# Design review: a nanobody against a DUF3006 domain-containing protein from Halobacteria

Target sequence: MDGTYTGVIDRIEDGGIAVILLEENEQVIEQVDVPADRLPEPAQTDGGVLSVTFEEGEITSIEYRPDATRDRRESAQAKLDRLSEKLSDREE

Starting nanobody, numbered sequentially like the target: QVQLQESGGGLVQPGGSLRLSCIASGRNFSIVVAGWFRQVPGKERTFVSGIIWSSGSTYYVNSVKGRFTISRDRAKNTVYLQMNSLKPEDTAVYYCAADITGSPDTYWGQGTQVTVSS

All structures and binding effects here are computed, not measured.

## Round 1: Val32→Asn and Ile51→Leu

My guess is that Val32→Asn with Ile51→Leu greatly weakens predicted binding. In the starting design, Val32 in CDR1 rests against the target's helical Ala76 and Lys79, while Ile51 in CDR2 only grazes the target's Leu80. The variant has no reliable pose, so neither edit can be singled out. The starting design remains the current lead.

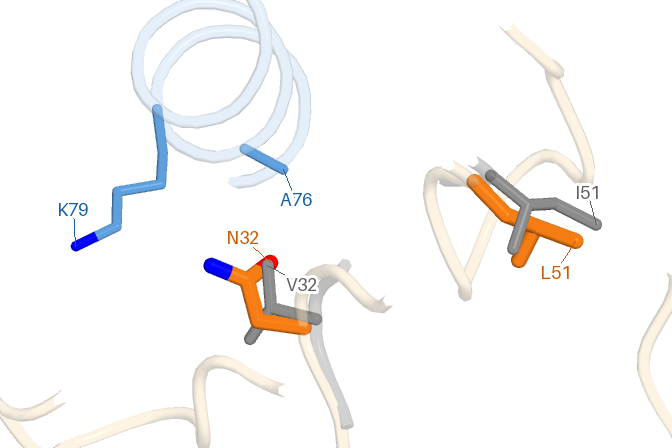
Val32→Asn and Ile51→Leu near target Ala76 and Lys79, with old side chains gray, new ones orange and target residues blue. Here and below, any dashes link polar atoms that lie close in one sampled model; the text goes by what most predictions agree on, which may be fewer bonds.

## Round 2: Ile100→Val and Thr101→Tyr

The Ile100→Val, Thr101→Tyr variant is predicted to bind the target worse. Both edits lie in CDR3, where Ile100 has no consistent contact and Thr101 brushes the target's Glu23, Glu26 and Arg72. A bulky ring may fit poorly among those charges, but that is speculation without a dependable pose. Both edits are dropped.

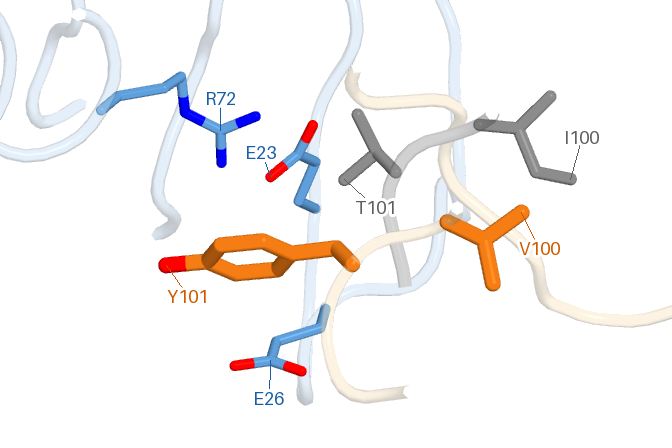
Thr101→Tyr and Ile100→Val near target Glu23, Glu26 and Arg72.

## Round 3: Val32→Tyr and Gly50→Asn

Upon Val32→Tyr and Gly50→Asn, the complex is expected to form far less readily. Tyrosine adds bulk where valine meets the target's Ala76 and Lys79, and asparagine adds a side chain where CDR2's glycine skims the target's Leu80. Either could crowd the helix, but the variant cannot be placed with confidence. The current lead stands.

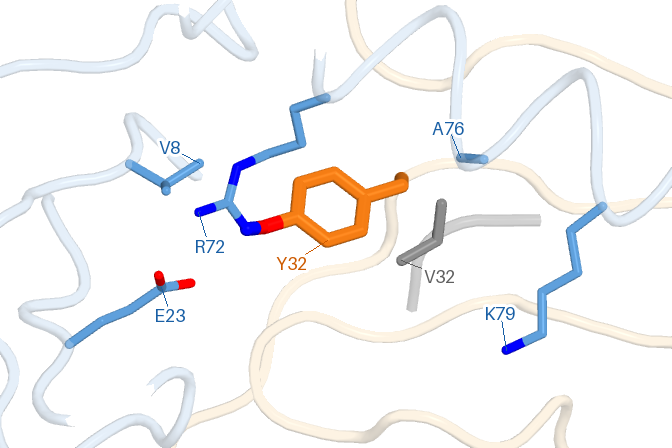
Val32→Tyr with target Val8, Glu23, Arg72, Ala76 and Lys79.

## Round 4: Ser30→Asp and Ser54→Thr

I expect Ser30→Asp with Ser54→Thr to weaken binding sharply. Ser30 in CDR1 lightly touches the target's Leu21 and Val28, and Ser54 in CDR2 sits at the edge of the target's Asp46 and Gly47. Aspartate might be repelled by the target's nearby Asp10 and Glu23, though no trustworthy pose emerges to show it. Neither edit is kept.

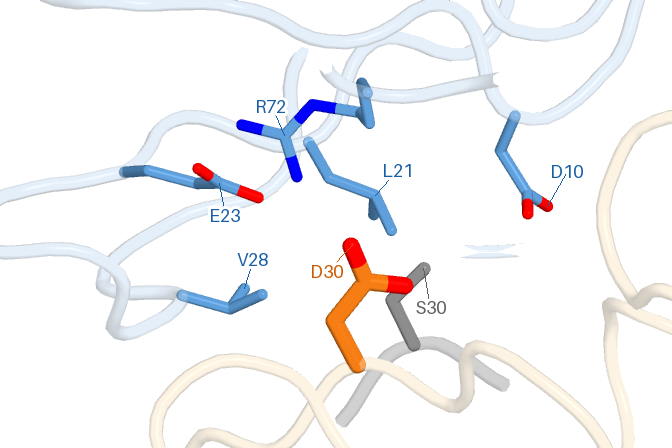
Ser30→Asp with target Asp10, Leu21, Glu23, Val28 and Arg72.

## Round 5: Ser30→Arg

The Ser30→Arg variant is predicted to bind the target better. Where serine hardly reaches the target's strands, arginine lies against Val8 and Leu21 and forms a salt bridge with Glu23. Its long carbon chain and charged tip suit this mix of hydrophobic and acidic residues, apparently enough to offset the like charge of the target's nearby Arg72. This variant becomes the current lead.

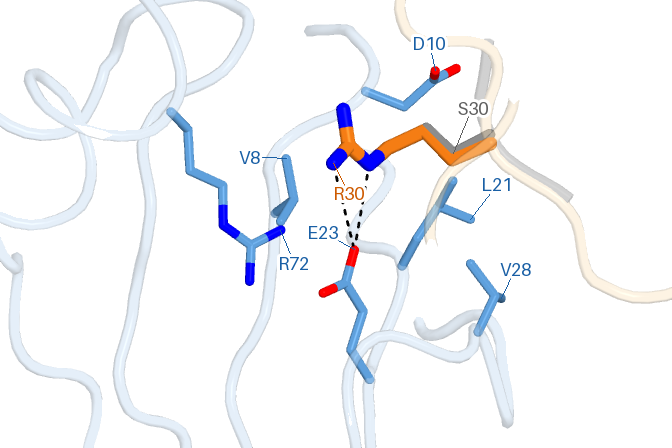
Ser30→Arg with target Val8, Asp10, Leu21, Glu23, Val28 and Arg72.

## Round 6: Thr106→Leu

With Thr106→Leu, the modelled complex forms about as readily. Threonine in CDR3 has no lasting contact, whereas leucine reaches the target's Leu83, and the binder's Asp99 gains a salt bridge to the target's Lys79. Both additions look chemically sensible, and the contacts do not explain why they bring no benefit. The edit is not carried forward.

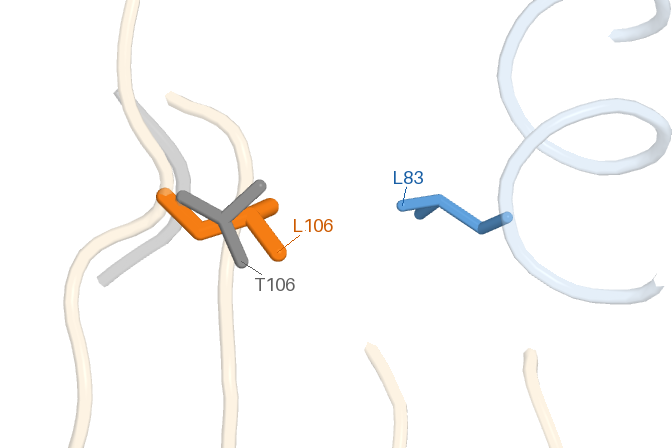
Thr106→Leu beside target Leu83.

## Round 7: Val32→Ile

My guess is that Val32→Ile leaves predicted binding essentially unchanged. In the current lead, valine rests on the target's Ala76, and the slightly longer isoleucine also reaches the target's Lys79. There seems to be room for an extra carbon but little reward for it. Val32 stays.

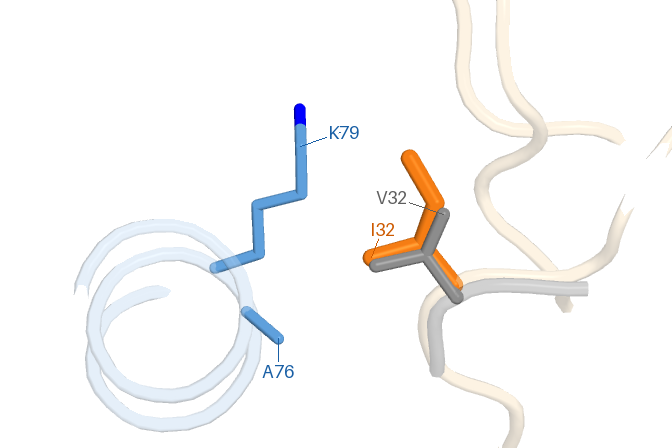
Val32→Ile beside target Ala76 and Lys79.

## Round 8: Arg30→Val

The Arg30→Val variant is predicted to bind the target much worse. Valine cannot form the salt bridge to the target's Glu23 and is probably too short to cover Val8 and Leu21 as arginine does. No convincing pose remains, which suggests that hydrophobic character alone is not enough here. Arg30 stays.

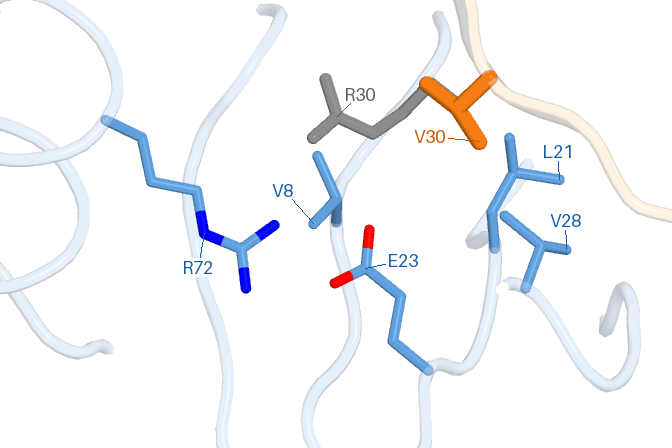
Arg30→Val, overlaid on the earlier design's pose, with target Val8, Leu21, Glu23, Val28 and Arg72.

## Round 9: Val32→Asp and Tyr59→His

Upon Val32→Asp and Tyr59→His, the complex is expected to form about as readily. Asp32 trades valine's contact with the target's Ala76 for a salt bridge to Lys79. In CDR2, His59 still lies on the target's Leu80 but lacks tyrosine's hydrogen bond to Gln77. The edits may offset each other, or each may be neutral. Position 32 can evidently hold a polar residue, at least in this setting, so polarity alone is a poor explanation for round 1. The current lead is unchanged.

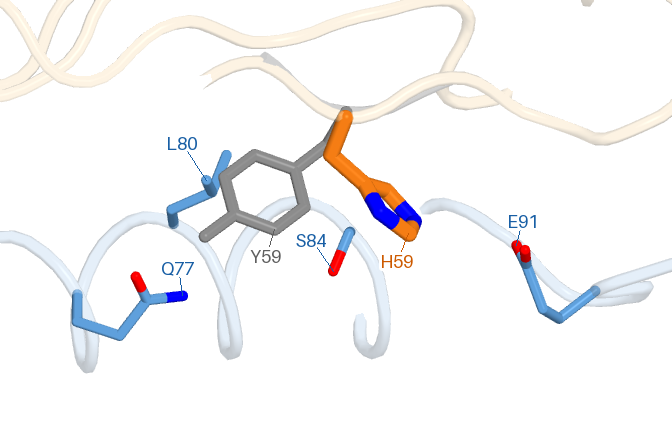
Tyr59→His with target Gln77, Leu80, Ser84 and Glu91.

## Round 10: Phe29→Asp and Asp99→His

I expect Phe29→Asp with Asp99→His to weaken binding greatly. Phe29 in CDR1 grazes the target's Leu21 and Val28, and aspartate keeps only the faint touch on Val28. In CDR3, His99 presses more closely on the target's Lys79 but lacks aspartate's complementary charge. The binder's framework Ala75 also loses contact with the target's Arg11. Phenylalanine at this position often anchors CDR1 to the nanobody core, so the loop may be disturbed, but the edits cannot be separated. Both are dropped.

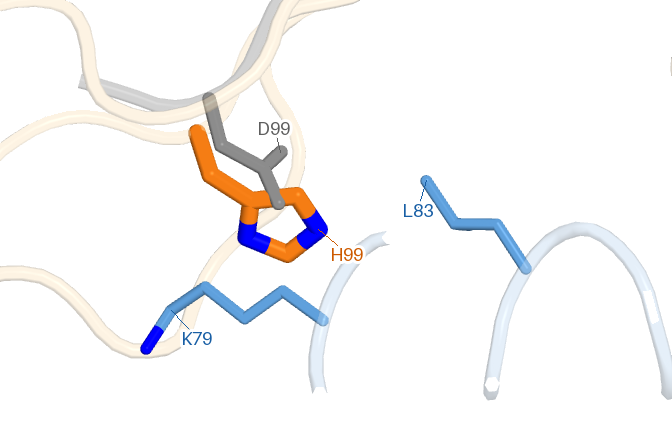
Asp99→His beside target Lys79 and Leu83.

## Round 11: Thr101→Gln

The Thr101→Gln variant is predicted to bind the target better. The residue's own contacts do not explain this: threonine in the current lead rests on the target's Glu26, while glutamine only brushes Glu23, Glu26 and Arg72. Elsewhere, the binder's Asn28 in CDR1 now lies against the target's Ile29 and hydrogen-bonds to its backbone. The benefit may therefore be indirect, with the loops settling better against the target's strand. Gln101 joins the current lead.

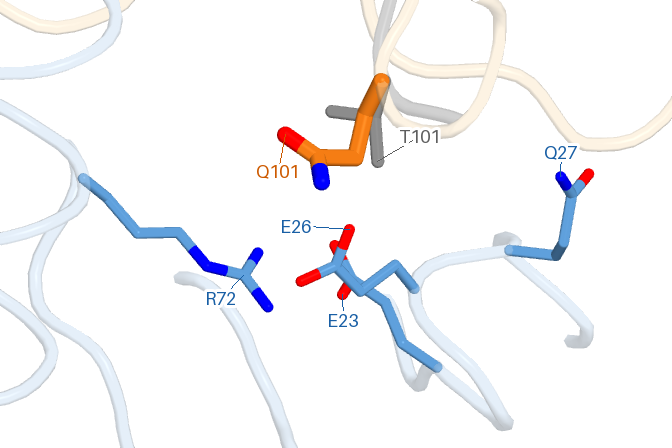
Thr101→Gln with target Glu23, Glu26, Gln27 and Arg72.

## Round 12: Asn28→Lys and Ser55→Ile

With Asn28→Lys and Ser55→Ile, the modelled complex forms more readily. Lys28 keeps the contacts with the target's Val28 and Ile29, including the backbone hydrogen bond, and adds a salt bridge to Glu30. In CDR2, Ser55 has no steady partner, whereas isoleucine lies against the target's Arg73, whose long carbon chain can support a hydrophobic neighbor. This round alone cannot divide the credit. Both edits enter the current lead.

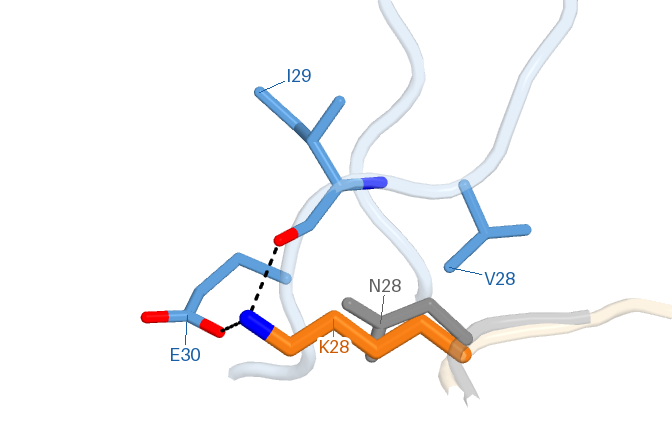
Asn28→Lys with target Val28, Ile29 and Glu30.

## Round 13: Tyr59→Ile

My guess is that Tyr59→Ile leaves predicted binding about where it is. Isoleucine gives up the hydrogen bond to the target's Gln77, stays on Leu80 and adds contact with Ser84. Elsewhere, the backbone of the binder's Gly102 gains a hydrogen bond to the target's Gln27, while framework Phe47 loses touch with the target's Leu80. Tyrosine, histidine and isoleucine at position 59 all cover Leu80, which may matter more than the bond to Gln77. Tyr59 is retained.

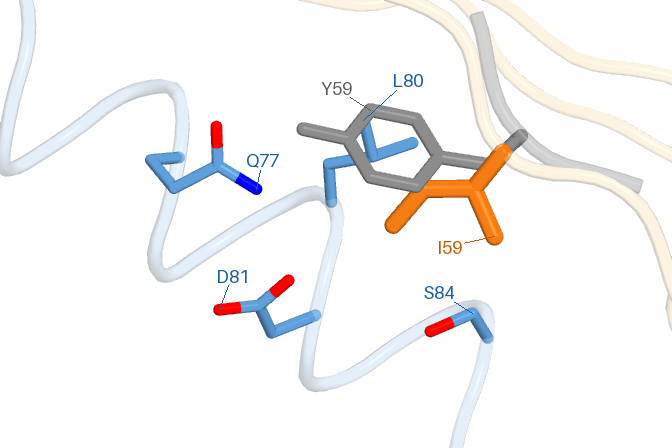
Tyr59→Ile with target Gln77, Leu80, Asp81 and Ser84.

## Round 14: Gln101→Lys

The Gln101→Lys variant is predicted to bind the target far worse. In place of glutamine's light contacts, lysine forms a salt bridge with the target's Glu26 but also brings a positive charge close to the target's Arg72. Repulsion plausibly outweighs the new pairing, especially with the binder's Arg30 already near Arg72. Gln101 stays.

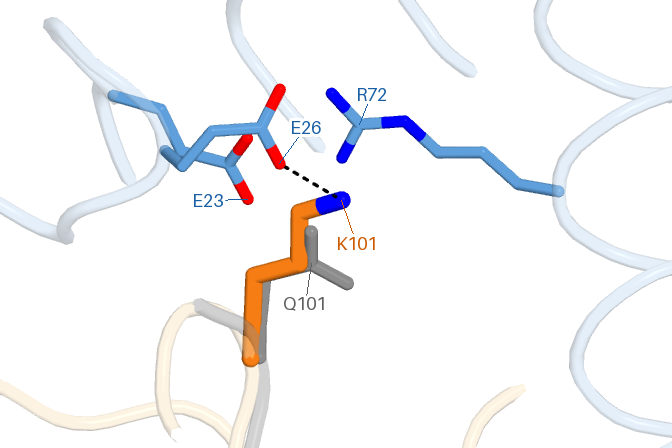
Gln101→Lys with target Glu23, Glu26 and Arg72.

## Round 15: Ile52→Thr

Upon Ile52→Thr, the complex is expected to form about as readily. The smaller CDR2 side chain keeps contact with the target's Ala76 and Leu80 but no longer reaches Gln77. The binder's Tyr59 gains contact with the target's Ser84 and loses its hydrogen bond to Gln77, while the binder's Val33 and Phe47 come away from target Ala76 and Leu80, respectively. This helix face appears to tolerate some repacking. The current lead keeps Ile52.

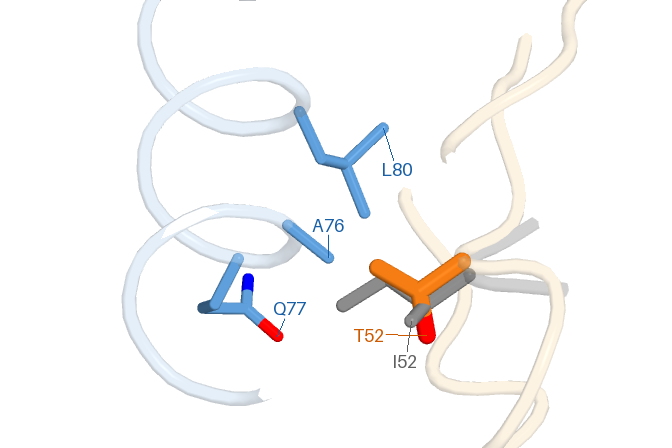
Ile52→Thr with target Ala76, Gln77 and Leu80.

## Round 16: Lys28→Asn

I expect Lys28→Asn to leave binding roughly unchanged. Asparagine loses the salt bridge to the target's Glu30 and the packing against Ile29, but retains the Val28 contact and the hydrogen bond to Ile29's backbone. Since this reverses half of round 12 at no clear cost, Ile55 probably supplies most of that round's gain. Lys28 remains in the current lead.

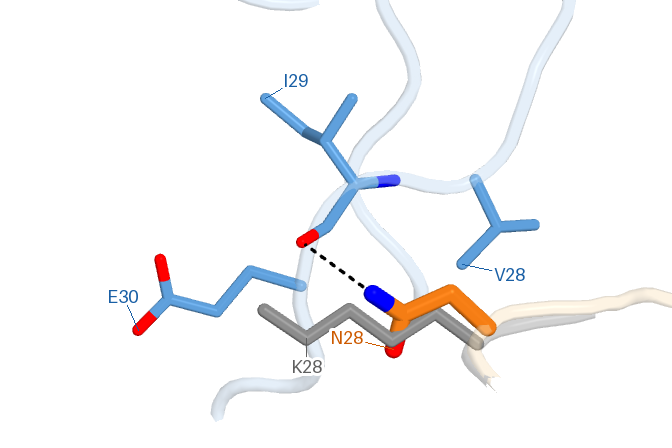
Lys28→Asn with target Val28, Ile29 and Glu30.

## The final design

The best design overall comes from round 12 and carries Asn28→Lys, Ser30→Arg, Ser55→Ile and Thr101→Gln. It is predicted to bind far better than the starting nanobody, and its interface is modelled with confidence.

Final sequence: QVQLQESGGGLVQPGGSLRLSCIASGRKFRIVVAGWFRQVPGKERTFVSGIIWSIGSTYYVNSVKGRFTISRDRAKNTVYLQMNSLKPEDTAVYYCAADIQGSPDTYWGQGTQVTVSS

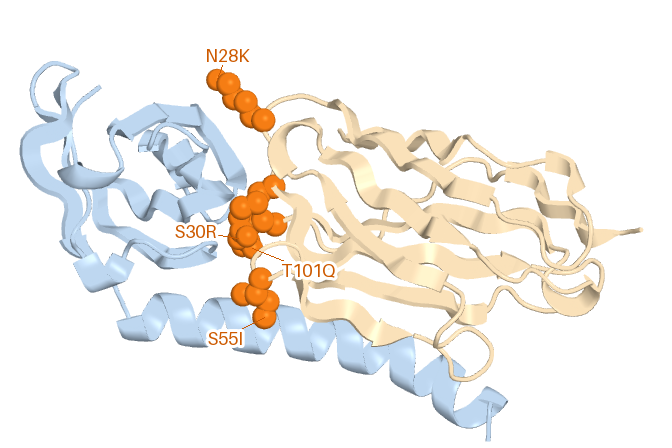
The whole final complex, with the target pale blue, the binder pale orange and the side chains that differ from the start as orange spheres.

## What this target wants from a binder

The predictions favor a binder that grips the target's strands while covering its helix. On the strands, the clearest preference is for arginine at binder position 30, spanning target Val8 and Leu21 to pair with Glu23. Position 28 can be lysine or asparagine, both of which hydrogen-bond to the target's Ile29 backbone. At position 101, neutral glutamine is the best residue tried, and the neighboring Gly102 forms a backbone hydrogen bond with target Glu26.

Along the helix, the predictions favor mostly hydrophobic cover. Binder Ile55 meets target Arg73, and binder Val32, Val33, Ile52 and Tyr59 cover the stretch from target Ala76 to Leu80. Framework Phe37 and Phe47 continue that cover to target Leu87. Isoleucine at 32, threonine at 52 and isoleucine at 59 are each tolerated without a clear gain. The framework also pairs Arg74 with target Asp46 and Asn62 with target Glu91, though neither binder position is tested.

The predictions argue against valine at binder position 30 and lysine at 101. Aspartate at 29 or 30, asparagine or tyrosine at 32, asparagine at 50, histidine at 99 and tyrosine at 101 deserve caution, but each fares poorly only as part of a pair. An added salt bridge is no guarantee of better predicted binding on this target, so each new charge should be weighed against its neighbors, particularly the target's Arg72.